Antibody side chains at the surface of a GmrSD N-terminal domain protein

The target is a protein from Hyphomicrobiales that contains a GmrSD restriction endonuclease N-terminal domain, and the sequence used may be only part of it.

Target sequence: MTDLFTALEDSDVVAQVVDEARREARYIVTDFTFEIITTKFREEAESEGDIYVPDYQRKLAWTEAQQSYLIESLILRYPIPPLFFYDIRGRLEIVDGTQRVRSMVRFARGDLALQKLEKLDILNGFHFDQLPEPVRLRLNNTPVRAFVLDDATEAGLRADLFRRLKHVRPDASGRRSSQRCIQRRLHGFDCGMCRI

The binder was an antibody Fv with this starting sequence: VH: QVQLVQSGAEVKKPGSSVKVSCKASGGFFDGSLIIWVRQAPGQGLEWMGRILVYNGATNYAQKFQGRVTITADKSTTTAYMELSSLRSEDTAVYYCARTDLDLLEVAFDDWGQGTLVTVSS VL: DIQMTQSPSTLSASVGDRVTITCRASQSISSNLAWYQQKPGKAPKLLIYKASNLQSGVPSRFSGSGSGTEFTLTISSLQPDDFATYYCQQSFDLPETFGQGTKLEIK

Computed backbone of the complex, before any changes:
């Protein structure tokens, strides 16, 4: 076997190593609309395509103001962090984005009245079904970026893909830095800190 | 550009109801967010509630919940505020005000002239 | 409900003076604040929206500033027509509460 330093000098060997790493990385990038996410969410996943929260991530911790801020961002189509799912036999387990998904579902079901909006303060006090129809249609069709990771992907590779795909950004939702969560995953698999 | 003309002053007895009208001319009435505000003699402005004309959705201040009804008639471009179970402390000037939904921000730039409602035995 | 507290309650000033009226919110309201002018027997008139945006047709001597909990309305050179009561209003949370008012009297 060629050692690593010799292999790095050989352009054909480098290309082969890159191709093998790509073949081992099993994920897709897709955009789910707000409507699809809220329609597919289930407390207990039963069917292919169902989106669910694992039991250890069930608690909704965001305030209604934080939930409303997310909905405003979606209506305005401001960038929001992507969602991360594991594909487990056709069902989508939320890896990152539990608070965002629960907020979307709660609003779509009429359980949230928008409050404390900064940009669209005209919508303060409205439930989903009270939105003007053009606004409701715009929200339903708003794309949300998602990474769907194959469950068969090796755990070390999944952690590496998650870290590289989840860019660290200032967190407008009050959620703690994802960088600290990724770092703890890498060091000891104590991912209980990737909570909410 | 939008003009809001309110109904005339009213004198009412305690326990009765009053219905104040607010007729809009100019602009797009269906795209209006209309608030109702009152001002007791020598006092400040008090927000009572609002209506989104497009779909009739309303919000009321808790103080008036159960006594106030705000409606809009698109065919006559008129909003209404009805206050029931009147008391002497409901004596005030009642205003309607409008902002355009298309502005995506709350800025009440059109006001009615006000309607004095006097509640006395 | 978000309380809006204006100061001073009454302000006496001369033509040509710079005057400042303050509005304080009981909690952060971002920049979701409007200023209104009301003359006796008349409806309020919008001056400033979203804390600092001058409404069309309002003289440029009026300006607004602030965010969070502290807001000011400034008249850079007071004119006789500016005698009125001034109100702030927040649109951050329902009900959209007003300040108690500031009566501006010209000496």
């Amino acid at each position: 076997m060629t050692d690593l330093f010799t292999a790095l000098e050989d352009s054909d060997v480098v290309a082969q190593v890159v191709d093998e790493a790509r073949r081992e990385a099993r994920y897709i990038v897709t955009d789910f609309t707000f409507e699809i996410i809220t329609t597919k969410f289930r407390e207990e996943a039963e069917s292919e395509g169902d989106i669910y929260v694992p039991d250890y991530q069930r608690k909704l911790a965001w305030t209604e103001a934080q939930q409303s801020y997310l909905i405003e961002s979606l209506i305005l189509r401001y960038p929001i962090p992507p969602l991360f799912f594991y594909d487990i036999r056709g069902r989508l387990e939320i890896v990152d984005g539990t608070q965002r998904v629960r907020s979307m579902v709660r609003f779509a079901r009429g359980d949230l009245a928008l409050q404390k909006l900064e940009k669209l303060d005209i919508l303060n006090g409205f439930h989903f079904d009270q939105l003007p129809e053009p606004v409701r249609l715009r929200l339903n069709n708003t794309p949300v970026r998602a990474f769907v990771l194959d469950d068969a992907t090796e755990a070390g590779l999944r952690a590496d893909l998650f870290r590289r795909l989840k860019h660290v950004r200032p967190d407008a939702s009050g959620r703690r830095s994802s960088q600290r969560c990724i770092q703890r995953r890498l060091h000891g698999f104590d991912c209980g800190m990737c909570r909410i | 550009q939008v003009q809001l003309v309110q109904s005339g002053a009213e004198v009412k007895k305690p326990g009765s109801s009053v219905k104040v009208s607010c007729k809009a001319s100019g602009g797009f009435f269906d795209g209006s967010l209309i608030i109702w505000v009152r001002q007791a003699p020598g006092q400040g402005l008090e927000w009572m509630g609002r209506i989104l004309v497009y779909n009739g959705a309303t919000n009321y201040a808790q103080k008036f919940q159960g006594r106030v009804t705000i409606t809009a008639d698109k065919s006559t471009t008129t909003a209404y505020m009805e206050l029931s179970s009147l008391r002497s402390e409901d004596t005030a000037v009642y205003y309607c005000a409008r902002t355009d939904l298309d502005l995506l921000e709350v800025a009440f730039d059109d006001w009615g002239q006000g309607t004095l409602v006097t509640v006395s035995s | 409900d978000i309380q809006m507290t204006q100061s001073p309650s009454t302000l006496s000033a001369s033509v040509g003076d710079r005057v400042t009226i303050t509005c304080r919110a009981s909690q952060s309201i971002s920049s979701n604040l409007a200023w209104y002018q009301q003359k006796p027997g008349k409806a309020p008139k919008l001056l400033i929206y979203k804390a600092s945006n001058l409404q069309s047709g309002v003289p440029s001597r009026f300006s607004g500033s602030g965010s969070g909990t502290e807001f000011t309305l400034t008249i850079s050179s007071l004119q006789p027509d500016d005698f009125a009561t001034y109100y702030c209003q927040q649109s951050f949370d329902l009900p959209e509460t007003f300040g108690q008012g500031t009566k501006l009297e010209i000496k």

The site lay between target residues Gln115 and Val135, a run of loops and helical segments mixing charged and hydrophobic side chains. Antibody residues carry H: for the heavy chain or L: for the light chain, while target residues have no prefix. Numbering is sequential along each chain.

All structures and binding effects described here were predicted by computation, and none was measured in a laboratory. Each step was compared with the working design, the highest-ranked one up to that point.

Step 1. Replacing L:Lys50 with Gln, in CDR-L2, gave a design that ranked lower, and lysine stayed. The lysine had formed a salt bridge with Asp121 and a hydrogen bond to the Glu118 backbone. The variant could not be placed reliably on the target. Glutamine can donate hydrogen bonds but has no charge, so losing the ion pair is a likely cause.

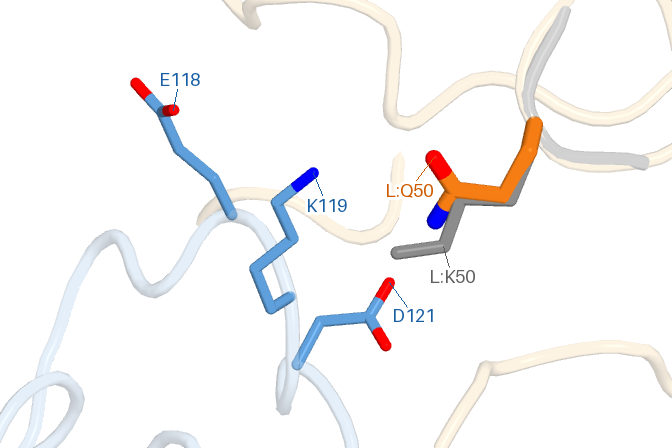
L:Lys50 to Gln, laid onto the earlier pose near Glu118, Lys119 and Asp121, with the old side chain gray, the new one orange and target residues blue. Throughout, dashed lines are the polar contacts of just the one model drawn; the text follows the consensus of the predictions, so the two can differ.

Step 2. The change of L:Gln27 to Thr, in CDR-L1, left the ranking about level and was not adopted. Glutamine had hydrogen-bonded to Lys116, whereas the shorter threonine made no lasting contact. That bond apparently contributed little, as is common where water can satisfy both partners.

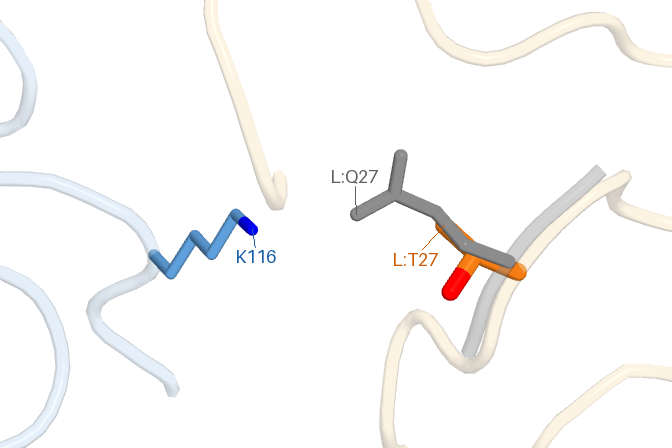
L:Gln27 to Thr, shown with target Lys116.

Step 3. With H:Leu101 changed to Phe, in CDR-H3, the design ranked higher and became the working design. Leucine had rested against Ile122 alone. Phenylalanine kept that contact and also reached Leu123, Pro132 and Val135. These residues form a nonpolar patch, and covering more of it probably accounted for the gain.

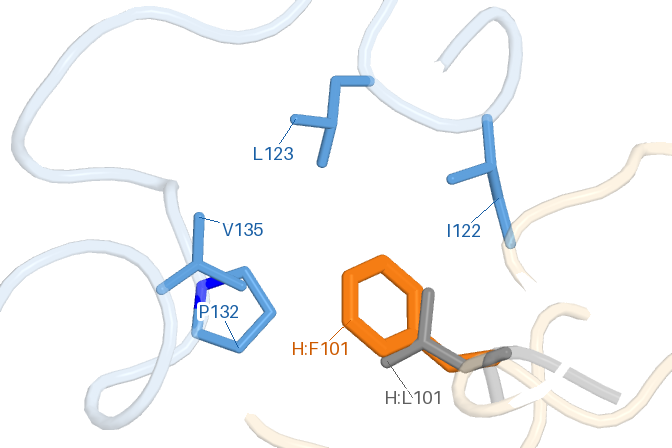
H:Leu101 to Phe, shown with target Ile122, Leu123, Pro132 and Val135.

Step 4. H:Asn55 to Asp, in CDR-H2, ranked far lower and was discarded. Asparagine had made a hydrogen bond to the Gln130 backbone, and the variant's binding position was uncertain. Aspartate has nearly the same shape but cannot donate a side-chain hydrogen bond. It also brings a negative charge near target Asp129, and either difference could have hurt.

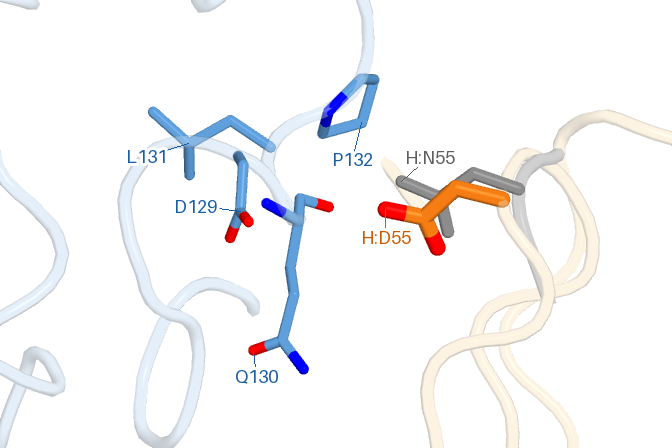
H:Asn55 to Asp, laid onto the earlier pose near Asp129, Gln130, Leu131 and Pro132.

Step 5. The ranking fell steeply when L:Phe92, in CDR-L3, was changed to Asn, so phenylalanine remained. It had lain against Lys116 while its backbone hydrogen-bonded to that residue's backbone and to Asn124. No dependable model of the new complex emerged. Asparagine could in principle make the same backbone bonds, which suggests that the ring mattered, perhaps by covering the lysine's hydrocarbon stem or steadying the loop.

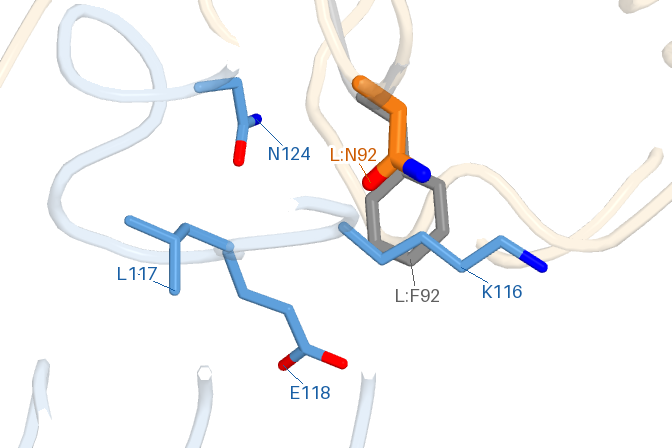
L:Phe92 to Asn, shown with target Lys116, Leu117, Glu118 and Asn124.

Step 6. H:Ala57 to Thr, in CDR-H2, produced a much lower-ranking design and was dropped. The alanine methyl had fitted against Phe126 and Gln130, while the variant found no convincing placement. Threonine branches right beside the backbone and may have been too bulky for so close a fit.

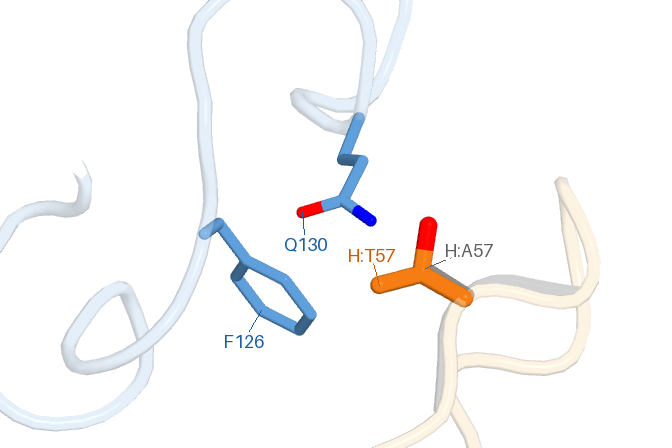
H:Ala57 to Thr, laid onto the earlier pose near Phe126 and Gln130.

Step 7. Shortening H:Leu33 to Ala, in CDR-H1, sent the design far down the ranking, and leucine was retained. It had touched Ile122, the helical residue also met by H:Phe101. The variant's contacts could not be established, but a lone methyl would plausibly leave a gap beside that isoleucine.

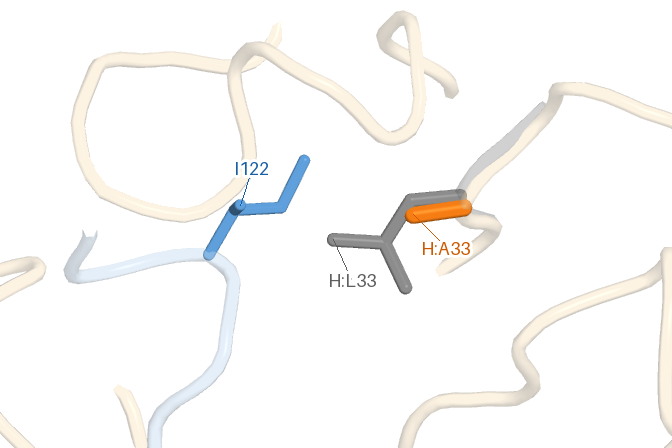
H:Leu33 to Ala, laid onto the earlier pose near Ile122.

Step 8. H:Leu104 to Pro in CDR-H3 and L:Leu94 to Asp in CDR-L3 together ranked far lower, and neither was kept. H:Leu104 had leaned on Leu120, while L:Leu94 had only grazed Asn124 and Gly125. The resulting complex was too uncertain to interpret. Proline may have distorted its loop, or aspartate may have put a charge in an unsuitable place, but the two effects could not be separated.

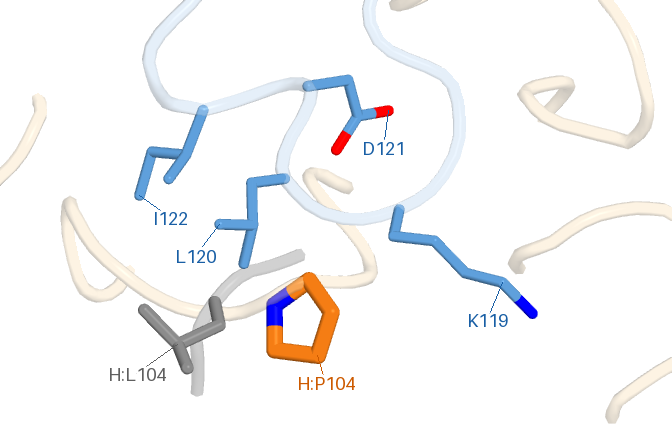
H:Leu104 to Pro, laid onto the earlier pose near Lys119, Leu120, Asp121 and Ile122.

Step 9. Changing L:Asp93 to Trp, in CDR-L3, gave a far lower rank, so aspartate stayed. It had sat against Lys116, and the variant had no trustworthy binding position. Although no salt bridge had been seen, a small acidic residue is a natural neighbor for lysine. Tryptophan removed that charge and may also have crowded the loop.

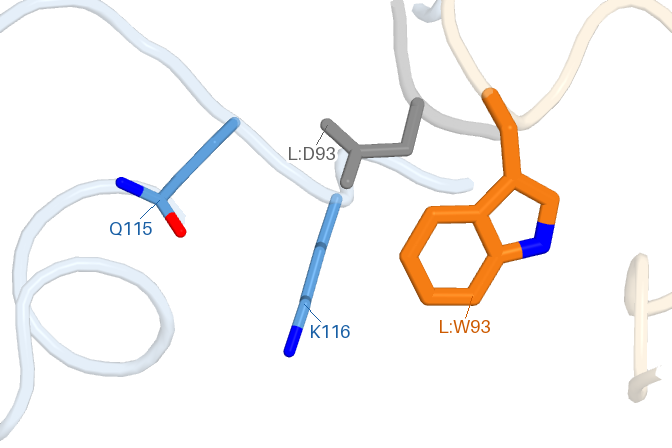
L:Asp93 to Trp, shown with target Gln115 and Lys116.

Step 10. L:Ser30 to His, in CDR-L1, ranked lower and was set aside. Serine had touched Glu118, and histidine kept that contact while adding a hydrogen bond to it. The contacts do not explain the decline, a reminder that an extra hydrogen bond need not improve a design.

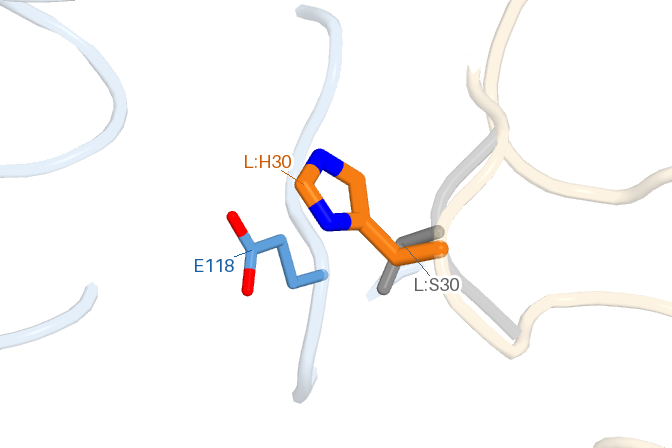
L:Ser30 to His, shown with target Glu118.

Step 11. The replacement of H:Val106 by Asn, in CDR-H3, ranked higher and entered the working design. Valine had contacted Asp121 and Ile122, whereas asparagine touched only Ile122 in this model. Elsewhere, H:Phe101 gained contact with Phe126, L:Lys50 formed a hydrogen bond to the Lys119 backbone, and H:Leu52 lost contact with Pro132. The benefit may have come from this resettling of the interface, since the asparagine itself made no new bond.

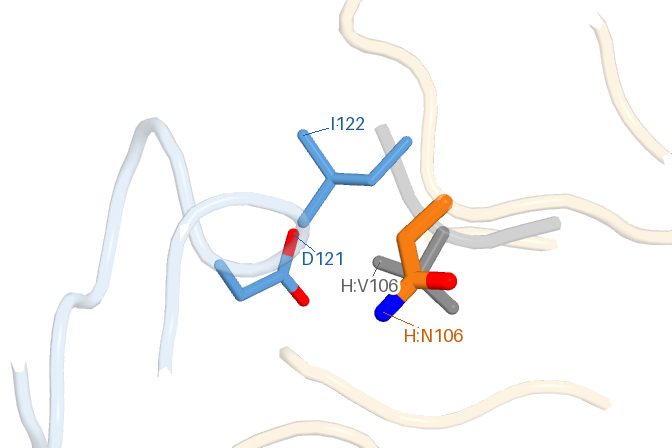
H:Val106 to Asn, shown with target Asp121 and Ile122.

Step 12. A lower rank followed the change of H:Phe101 to Thr, and phenylalanine was kept. The ring had spanned Ile122, Leu123, Phe126 and Pro132, but threonine only brushed Ile122. H:Tyr54 picked up a contact with Glu133, which evidently did not compensate. A short, partly polar side chain seems to have left the hydrophobic patch uncovered.

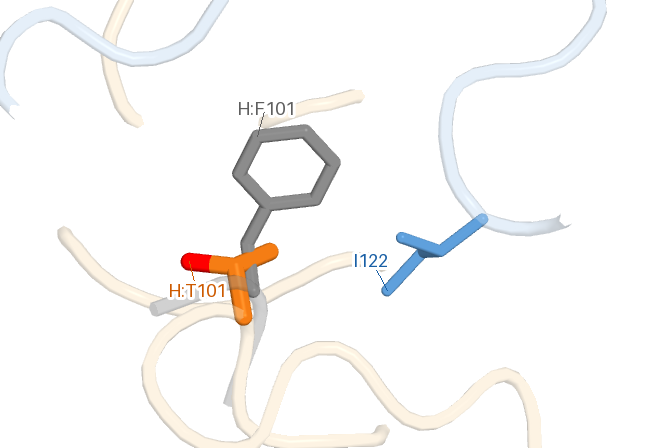
H:Phe101 to Thr near target Ile122, with the earlier binder laid onto the new pose.

Step 13. Combining H:Ala107 to Lys in CDR-H3 with L:Ser91 to Thr in CDR-L3 gave a higher-ranking design, and both were carried forward. Neither alanine nor lysine at H:107 made a persistent target contact. Threonine preserved serine's hydrogen bond to Asp121, and L:Asn32 went from simply touching Asp121 to hydrogen-bonding with it. A fuller polar network around that carboxylate may have helped, though neither replacement can be credited alone.

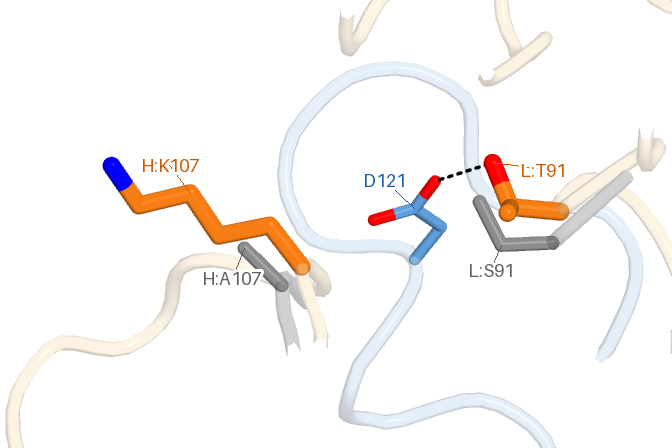
L:Ser91 to Thr and H:Ala107 to Lys, shown with target Asp121.

Step 14. H:Tyr54 to Gln in CDR-H2, paired with H:Asn106 to Ile in CDR-H3, ranked lower, and the working design stood. The tyrosine by then had no consistent target contact, whereas glutamine reached Pro132. Isoleucine touched Asp121 and Ile122, as asparagine did in the working design, and L:Lys50 gained a hydrogen bond to the Glu118 backbone. These contacts offer no clear cause. A polar residue may suit H:106 better, in line with step 11, but H:Gln54 could equally have been responsible.

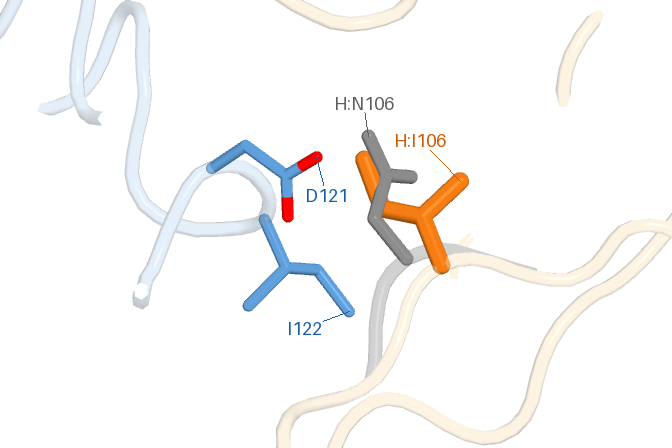
H:Asn106 to Ile, shown with target Asp121 and Ile122.

Step 15. Exchanging H:Asp102 for Tyr, in CDR-H3, made no real difference to the rank, so aspartate remained. It had only skimmed Pro132, while tyrosine lay firmly against it. With H:Phe101 already contacting that proline, a further ring may have had little to add.

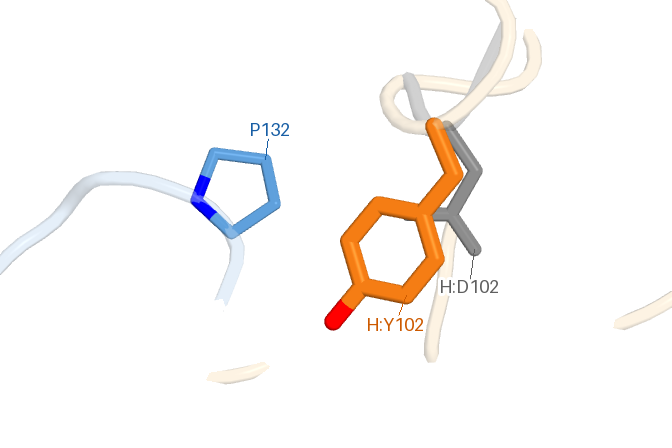
H:Asp102 to Tyr, shown with target Pro132.

Step 16. H:Phe101 to Met ranked about even with the working design and was not taken up. Methionine kept the contacts with Ile122 and Pro132 but gave up those with Leu123 and Phe126. An aromatic ring was therefore apparently not essential. Across the leucine, threonine, methionine and phenylalanine variants, what seemed to count was a nonpolar side chain long enough to bridge Ile122 and Pro132.

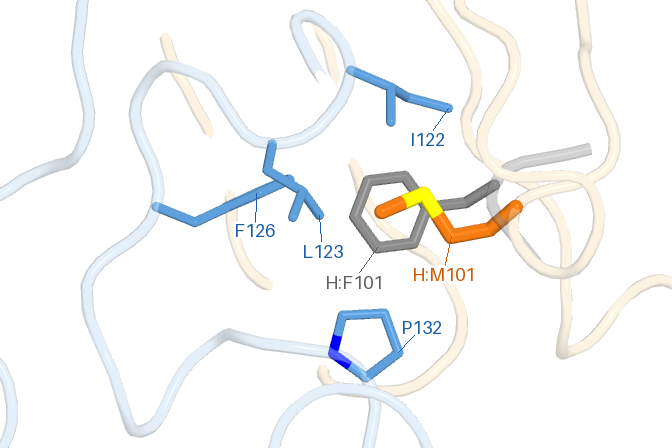
H:Phe101 to Met, shown with target Ile122, Leu123, Phe126 and Pro132.

The best design overall was the one from step 13, carrying H:Leu101 to Phe, H:Val106 to Asn, H:Ala107 to Lys and L:Ser91 to Thr. It ranked far higher than the starting antibody, and its interface was predicted with moderate confidence.

Final sequence: VH: QVQLVQSGAEVKKPGSSVKVSCKASGGFFDGSLIIWVRQAPGQGLEWMGRILVYNGATNYAQKFQGRVTITADKSTTTAYMELSSLRSEDTAVYYCARTDFDLLENKFDDWGQGTLVTVSS VL: DIQMTQSPSTLSASVGDRVTITCRASQSISSNLAWYQQKPGKAPKLLIYKASNLQSGVPSRFSGSGSGTEFTLTISSLQPDDFATYYCQQTFDLPETFGQGTKLEIK

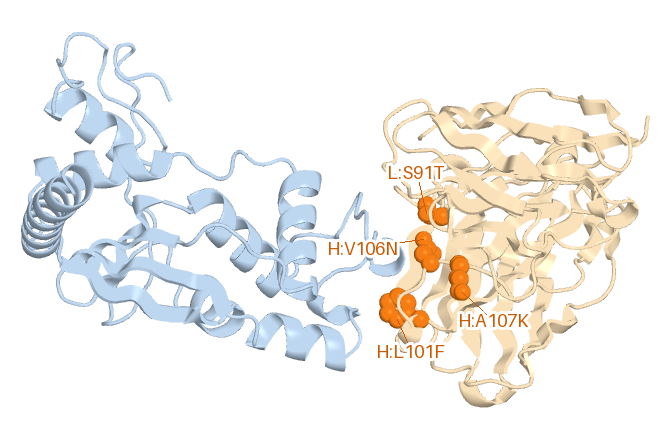
The whole final complex, with the target pale blue, the antibody pale orange and side chains that differ from the start as orange spheres.

For this target, the predictions favor hydrophobic coverage from the heavy chain around Ile122, Leu123, Phe126 and Pro132. That means Phe or Met at H:101, the reach of leucine at H:33, and a small residue at H:57, against Phe126 and Gln130. H:Leu104 added to this coverage, while H:Arg50 and H:Asn59 bonded to the backbone of Asn124 and Gly125, though none of these was tested alone.

At Asp121 they favor a positive charge at L:50, supported by hydrogen bonds from L:Thr91 and L:Asn32, with Asn preferred to Val at nearby H:106. Thr at L:91 was supported only in combination with Lys at H:107. Beside Lys116, they favor the ring of L:Phe92 and the small acidic L:Asp93.

The predictions argue against shortening the side chains at H:33 or H:101, removing the charge at L:50 or the ring at L:92, placing aspartate at H:55, and adding bulk at H:57, L:30 or L:93. The pairing of H:Pro104 with L:Asp94 is also disfavored, as is H:Gln54 with H:Ile106, while the replacements tried at L:27 and H:102 mattered little.